The target was a DUF3052 domain-containing protein. Its binding site was a mostly helical surface with adjoining loops, where small hydrophobic patches lay among polar and charged side chains.

Target sequence: MVDSPLIKKLCIKSGQRMIIINPPVGYMDLLGALPEGVELATELEGTFDFIHLFVQTISELENFAPKVISALKYDGMLWIAYPKRTSKVKTDIYRDVGWDVIENAGLRGVSQIAINDVWSALRFRPAERVGK

Starting nanobody: AVQLQASGGGFVQPGGSLRLSCAASGFTGSIILMGWFRQAPGKEREFVSYIFWKNDKIYYEDSVKGRFTISRDNSKNTVYLQMNSLRAEDTATYYCAAFIRGGGSGQVALYWGQGTQVTVSS

Co-folded model of the target and the binder:
Amino acid sequence: MVDSPLIKKLCIKSGQRMIIINPPVGYMDLLGALPEGVELATELEGTFDFIHLFVQTISELENFAPKVISALKYDGMLWIAYPKRTSKVKTDIYRDVGWDVIENAGLRGVSQIAINDVWSALRFRPAERVGK
Amino acid sequence: AVQLQASGGGFVQPGGSLRLSCAASGFTGSIILMGWFRQAPGKEREFVSYIFWKNDKIYYEDSVKGRFTISRDNSKNTVYLQMNSLRAEDTATYYCAAFIRGGGSGQVALYWGQGTQVTVSS
């Protein structure tokens, strides 16, 4: 089975335990089939290799940040999606605005992708792992 | 084992005040943040306020800004939540939370207290 372009962009790998939090309607269709052996969880319990969080507001990000970061294995894959500036979705998060809570938790943004016309996603790593 | 001992809940009339406290013990790593989440019946547990230990940066959920004040005593590994101008919608179980980095691998974990009931009713 051929991985979708988005599977490749997000670096979703076979055998990972992952969770997708608050995805927009139709996101699973856009993402397509997951790689073999991926366990897609429905609850934020235990430890994850891969967490994909969707937020529209700083308040939502502040609510989820401690819970999400604590559930991720050290230097696991963390993508946080937010609406593009050019979308019609109301948001107070932008590429360079709203990330204080994540940065105070010791993480730094290391790459960005476009998911579609509405959503961008930032990948975060522990600050001590940046450039490695 | 990590323990979070919380106290200070109770019954209060609208417009009243309560002060919660929570002390962390039994850990060998470092506290990244401590704070409070709450859960009303039939709802998910939601963020109220937390404070980062290293730089004292404070975050509040929008509906509590200006009414609740979080503070800490670093020497006691204790966080406090002063809740003023209480409203019926503040009725919930309040959970102390601590986000603690372990010493070895840098792995972090979020620990929860048992919860304390706050009831705001006339």
């Amino acid at each position: 089975m051929v991985d979708s372009p988005l599977i490749k962009k997000l670096c979703i790998k076979s055998g990972q335990r992952m969770i997708i939090i608050n995805p927009p309607v139709g996101y699973m269709d856009l993402l397509g089939a997951l790689p073999e052996g991926v366990e897609l969880a429905t609850e934020l319990e235990g430890t994850f290799d891969f967490i994909h969080l969707f937020v529209q507001t700083i308040s939502e990000l502040e609510n989820f940040a401690p819970k999400v970061i604590s559930a991720l294995k050290y230097d696991g894959m963390l993508w946080i999606a937010y609406p593009k500036r050019t979308s019609k979705v109301k948001t107070d998060i932008y590429r360079d605005v709203g990330w204080d809570v994540i940065e105070n938790a010791g993480l730094r943004g290391v790459s960005q992708i476009a998911i579609n016309d509405v959503w961008s996603a930032l990948r975060f790593r522990p600050a001590e792992r940046v450039g490695k | 084992a990590v323990q979070l001992q919380a106290s200070g809940g109770g019954f209060v009339q609208p417009g009243g005040s309560l002060r919660l406290s929570c002390a962390a013990s039994g850990f060998t790593g470092s506290i990244i943040l401590m704070g409070w989440f709450r859960q009303a019946p039939g709802k998910e547990r939601e963020f109220v306020s937390y404070i980062f230990w290293k730089n004292d940066k404070i975050y509040y959920e929008d509906s509590v800004k200006g009414r609740f004040t979080i503070s800490r005593d670093n020497s006691k590994n204790t966080v406090y939540l002063q809740m003023n101008s209480l409203r019926a919608e503040d009725t919930a179980t309040y959970y102390c939370a601590a986000f603690i980095r372990g010493g070895g691998s840098g792995q972090v974990a979020l620990y929860w207290g048992q919860g304390t009931q706050v009831t705001v009713s006339s």

All structures and outcomes here were computed by a structure prediction model, and none was tested experimentally. Numbering runs sequentially along each chain, without an antibody scheme.

At the start, the binder's framework residues F37, R45 and F47 lay against target E62, N63, P66 and K67. CDR2 reached from target E62 across to V101, N104 and A105, while CDR3 followed the target stretch from P66 to Y74. Each step was made on the best design so far, called the reference, and compared with it.

The first step combined Y50V and Y59W in CDR2 with S105L in CDR3, and computed binding fell sharply. Both tyrosines had packed against target E62 and V101, with Y50 hydrogen-bonding to the E62 backbone and Y59 to target N104. Binder S105 had no stable contact. The variant could not be placed reliably; losing the tyrosines was a plausible cause, though neither was isolated here.

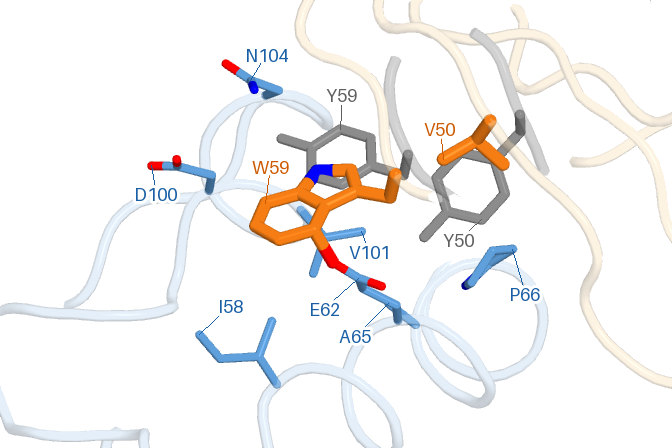
Y59W and Y50V near target E62, P66, V101 and N104, with old side chains gray, new ones orange and target residues blue. These views use one predicted model apiece and draw its polar contacts as dashes; the text follows the consensus of the predictions, so the two can differ.

G106I, in CDR3, was predicted to improve binding. The glycine had only grazed target Y74, whereas isoleucine packed against it, presumably burying some of the aromatic ring. This variant became the reference.

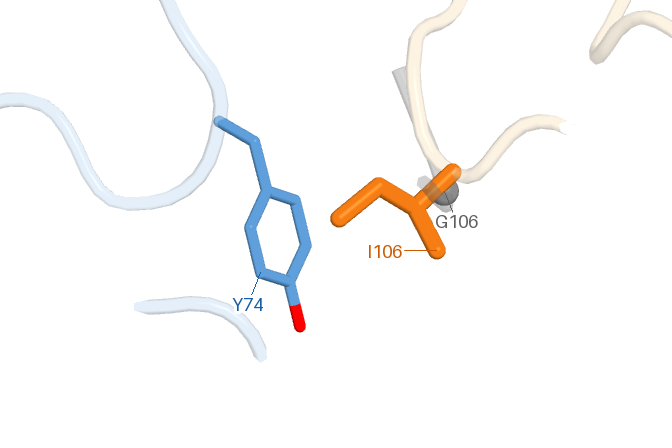
G106I beside target Y74.

L110Y, also in CDR3, brought a large predicted loss and was dropped. Leucine had rested on target P66 and K67, and with tyrosine no dependable pose emerged. The longer, rigid side chain may have fitted poorly against that helix.

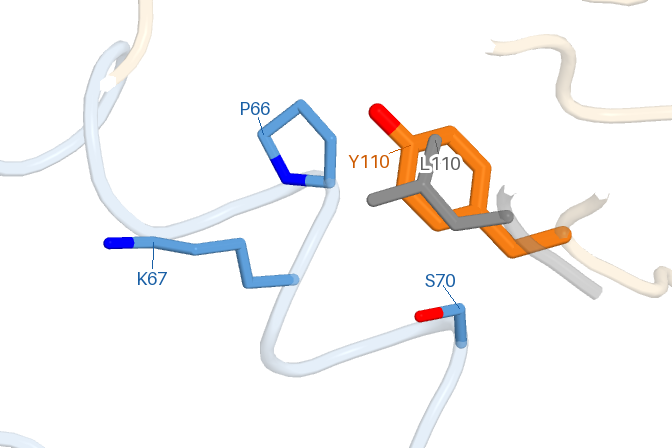
L110Y with target P66, K67 and S70.

With Y50K, N55Q and L110N together, the modelled interaction got much weaker. The original residues had supplied hydrogen bonds to target E62 and N104 and packing around target P66. The variant's placement was uncertain, and although polar replacements probably suited the proline surface badly, their effects could not be separated. The reference stood.

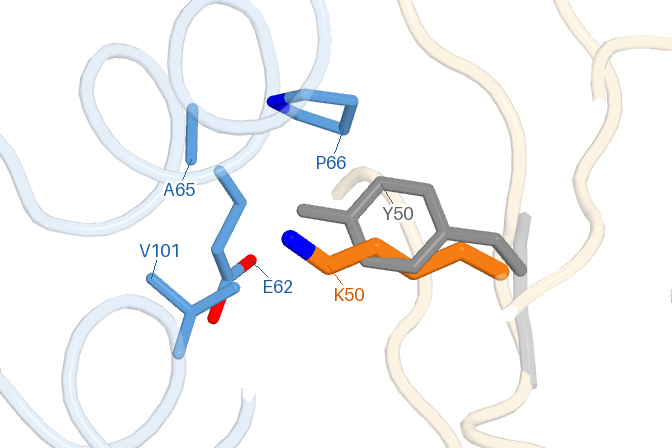
Y50K laid onto the earlier design's pose, near target E62, A65, P66 and V101.

N55H alone was expected to hurt greatly and was not kept. This CDR2 asparagine had hydrogen-bonded to target N104, and the histidine variant had no well-defined pose. Histidine can also form hydrogen bonds, so the size and geometry of the small amide seemed to matter.

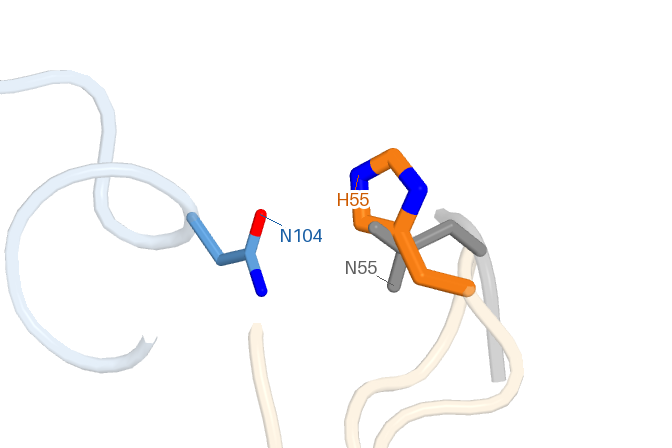
N55H next to target N104.

Computed binding went down with A109L in CDR3, leaving the reference unchanged. Alanine had brushed target S70, while leucine found no lasting partner. Binder F37 gained packing on target P66, so the contacts did not clearly explain the loss.

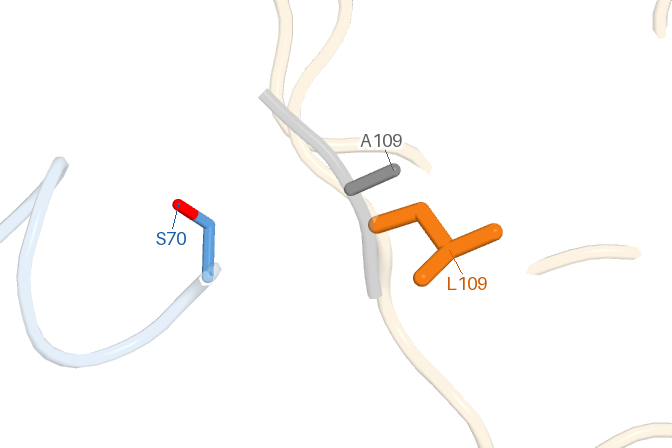
A109L next to target S70.

The next step, Y50W with F99Y and L110F, was predicted to impair binding severely and was discarded. The binder shifted: W50 still met target P66 but lacked the bond to the E62 backbone, and F110 took over target I69 and S70 from binder position 99. Framework F47 lost its hold on target E62 and N63. Binder E44 gained a salt bridge to target K67 but also approached the like-charged target E43. Together, the larger rings may have pushed the binder out of register.

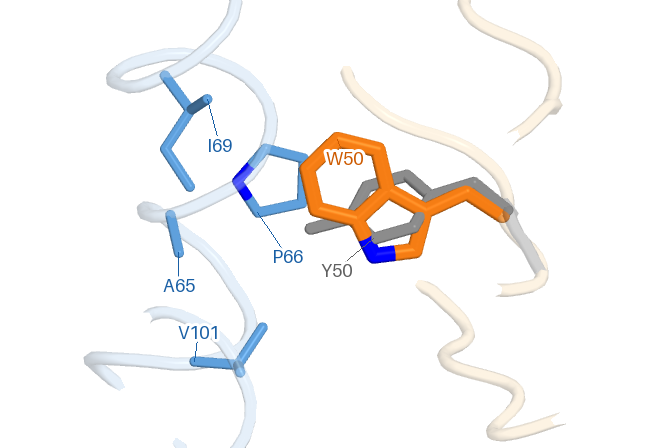
Y50W with target A65, P66, I69 and V101, the old binder laid onto the new pose.

Y59K made the modelled interaction far weaker, so the tyrosine stayed. In the reference it had packed against target E62, D100 and V101 and hydrogen-bonded to D100 and N104. Lysine gave no reliable pose despite the nearby acids, suggesting that positive charge could not substitute for a broad ring with a hydroxyl.

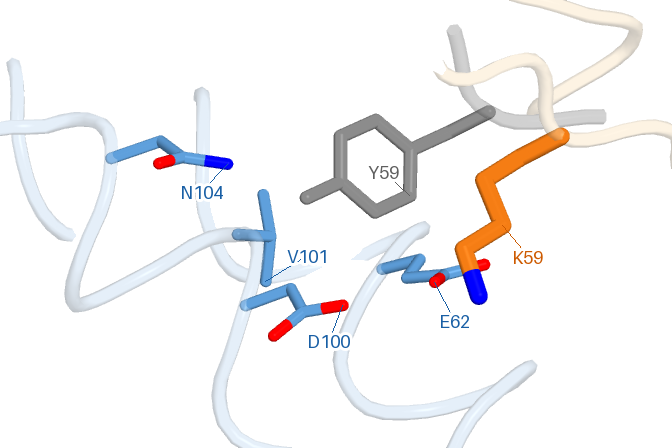
Y59K among target E62, D100, V101 and N104.

Combining F52Y, F99L and L110Y produced a large predicted loss, and none was retained. Binder F52 had covered target V101, N104 and A105, and F99 had covered target I69 and S70. The new complex was too uncertain to interpret. Since L110Y alone had already been very costly, this step said little about the other two.

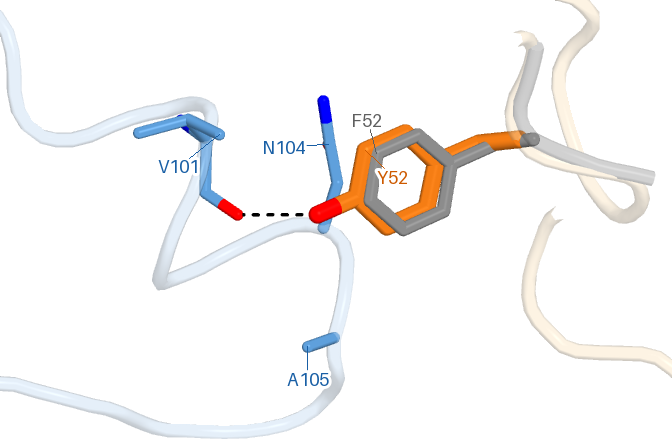
F52Y facing target V101, N104 and A105.

For N55F, computed binding dropped steeply, and the reference held. Phenylalanine had no side-chain group to hydrogen-bond with target N104, and the binder could not be positioned with confidence. As with histidine, a ring appeared to be a poor substitute for the compact amide.

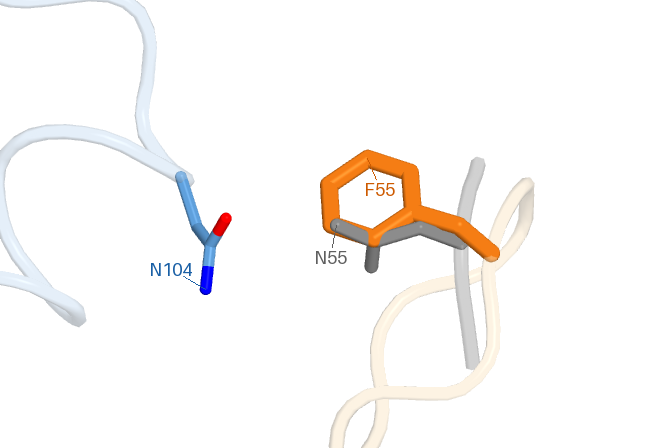
N55F laid onto the earlier design's pose, beside target N104.

V108R, in CDR3, was expected to help. Valine had only skimmed target I69 and S70. Arginine hydrogen-bonded to the backbone of target A105 and formed a salt bridge with target E128, its length and charge apparently opening up partners that valine could not use. The new reference carried G106I and V108R.

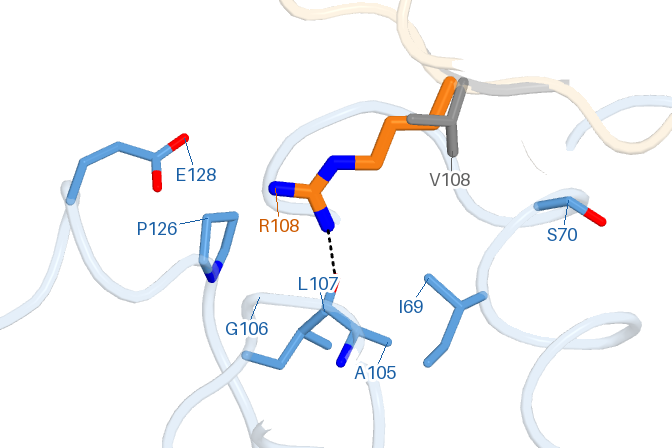
V108R with target I69, S70, A105 and E128.

Y50I, F99Y and Q107M together greatly weakened the modelled interaction and were set aside. Binder Q107 had by then only marginal contact with target Y74, whereas Y50 and F99 were packed against the helix. No trustworthy pose remained. Removing the Y50 ring and its bond to target E62 was a likely contributor, though not an isolated one.

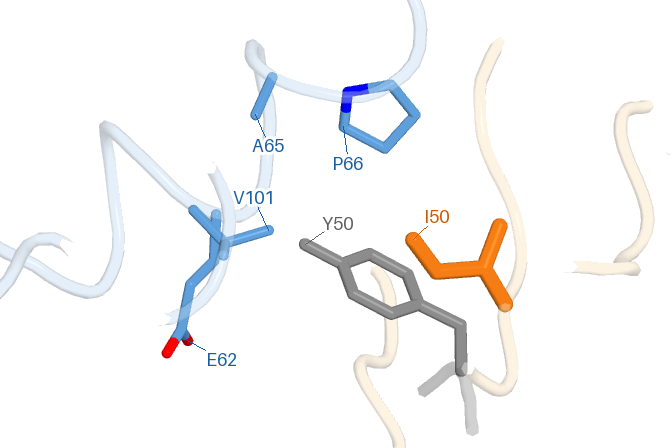
Y50I near target E62, A65, P66 and V101.

The CDR3 replacements F99L, I106G and A109Y gave a predicted gain. Locally there was little to account for it: L99 kept target S70 but lost I69, G106 gave up packing on target Y74, and Y109 hardly reached S70. Binder L33 and Y50 also lost packing on target P66 and E62, respectively. Elsewhere, however, binder I32 met target A105, R101 formed a salt bridge with target E128, and Q107 bonded to the backbone of target L72. The loop may have settled better as a whole, with no single replacement deserving the credit. This became the reference, retaining V108R and undoing G106I.

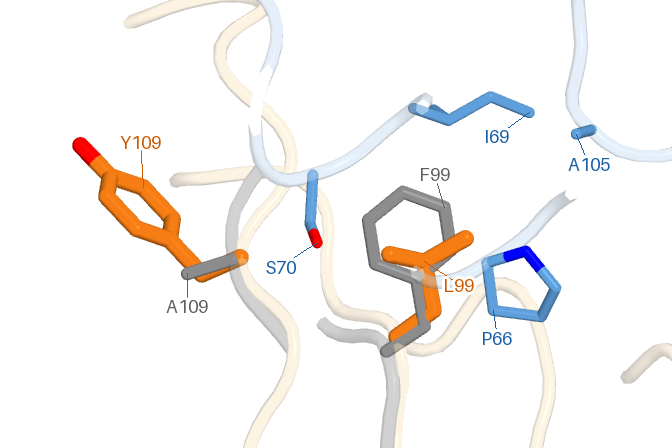
F99L and A109Y with target P66, I69, S70 and A105.

I31L in CDR1, with Q107E and R108F, left computed binding about level, and the reference was kept. Neither side chain at binder position 31 engaged the target steadily. E107 retained the backbone bond to target Y74 but not those to S70 and L72. F108 exchanged arginine's hydrogen bond for broader packing on target I69, S70, A105 and L107, which may have offset the polar losses.

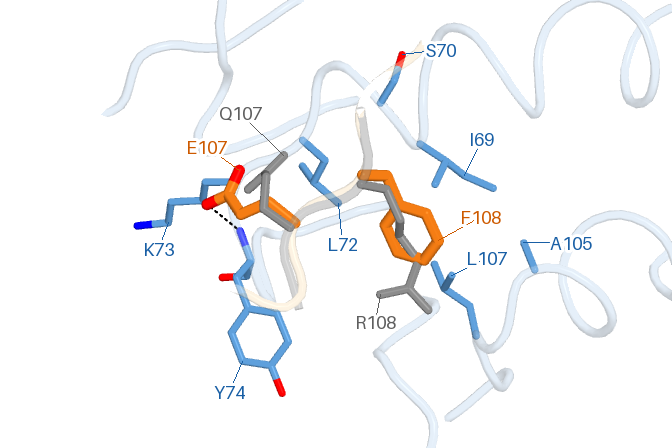
R108F and Q107E with target I69, S70, L72, K73, Y74, A105 and L107.

Y50F, K57L and L99F were predicted to impair binding heavily and were not adopted. Without the hydroxyl, F50 lost the bond to the target E62 backbone, and it also left target V101. Binder F52 and Y59 lost contact with target A105 and D100, respectively, while position 57 stayed peripheral. CDR3 gained contacts, including F99 on target P66, I69 and A105 and an R108 salt bridge to target E128, but these apparently could not make up for a loosened CDR2.

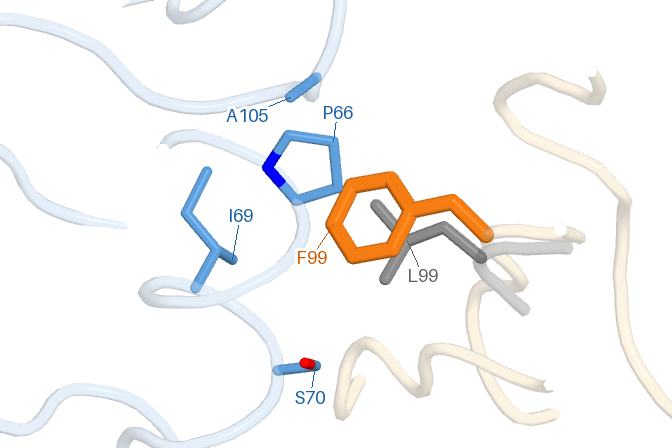
L99F with target P66, I69, S70 and A105.

R101K, in CDR3, made no appreciable difference to the modelled interaction. Lysine preserved the salt bridge with target E128, suggesting that positive charge mattered more here than the shape of the group carrying it. The reference kept arginine.

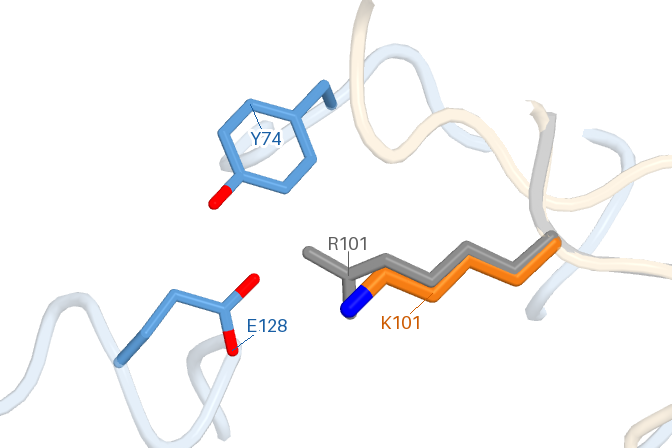
R101K near target Y74 and E128.

With L33V, K57T and G106I, computed binding went down, and the variant was dropped. I106 again packed on target Y74, and T57, like the lysine, barely reached target N104. In CDR1, V33 lost leucine's light touch on target P66, and I32 came off target A105. Those losses may have outweighed the isoleucine's packing, or its earlier benefit may not have transferred to the altered CDR3.

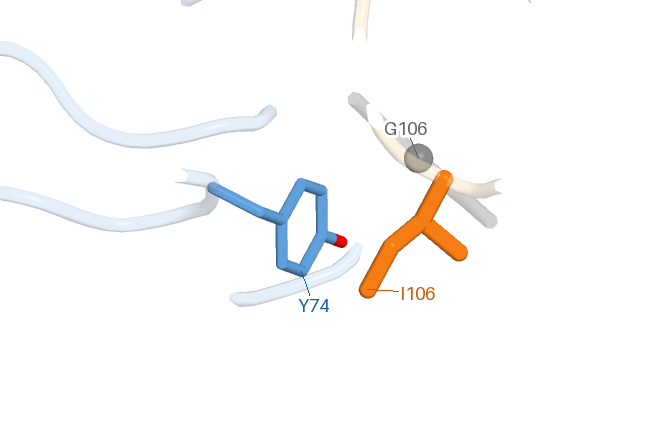
G106I shown with target Y74.

R108L was expected neither to help nor to hurt, and arginine was retained. Leucine kept the packing on target I69 but lost the bond to the target A105 backbone, and binder I32 also left A105. With binder R101 already paired to target E128, nonpolar contact seemed sufficient at position 108.

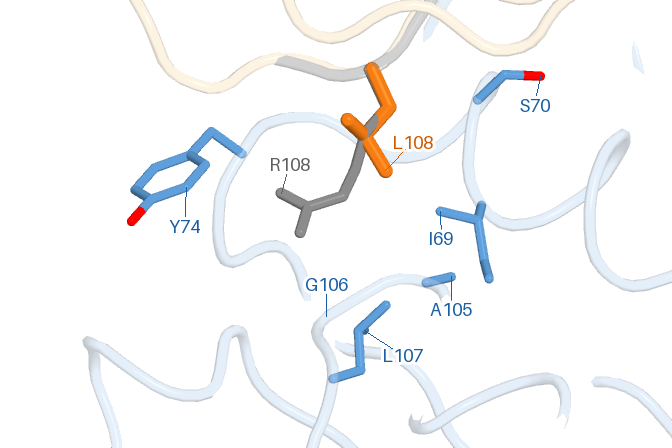
R108L with target I69, S70, Y74 and A105.

The best design overall came from the thirteenth step. It differed from the start by F99L, V108R and A109Y, had a confidently modelled interface, and was predicted to bind far better.

Final sequence: AVQLQASGGGFVQPGGSLRLSCAASGFTGSIILMGWFRQAPGKEREFVSYIFWKNDKIYYEDSVKGRFTISRDNSKNTVYLQMNSLRAEDTATYYCAALIRGGGSGQRYLYWGQGTQVTVSS

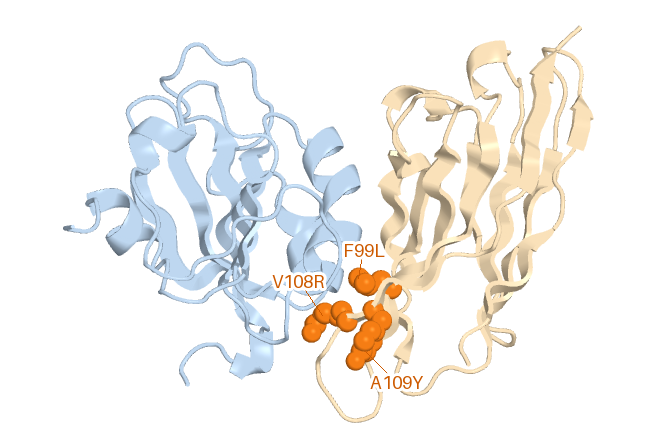
The whole final complex, with the target pale blue, the binder pale orange and the side chains that differ from the start as orange spheres.

Overall, the predictions favored a binder with framework F37, R45 and F47 against the target helix and its CDR2 contacts intact. Single replacements supported a small amide at binder position 55 for target N104, tyrosine at 59 for target E62, D100, V101 and N104, and leucine at 110 for target P66 and K67. Tyrosine at 50, bonded to the target E62 backbone, and phenylalanine at 52 also looked worth keeping, although they were changed only in combinations.

The rest of CDR3 was more tolerant. There the predictions favored a positive side chain within reach of target E128, with arginine or lysine serving at 101, and a hydrogen-bonding residue at 107 beside the target Y74 loop. With that salt bridge in place, position 108 accepted arginine or a sizeable hydrophobic residue against target I69. The changes to avoid were rings at 55, lysine at 59, tyrosine at 110, leucine at 109, and combinations that gave up Y50.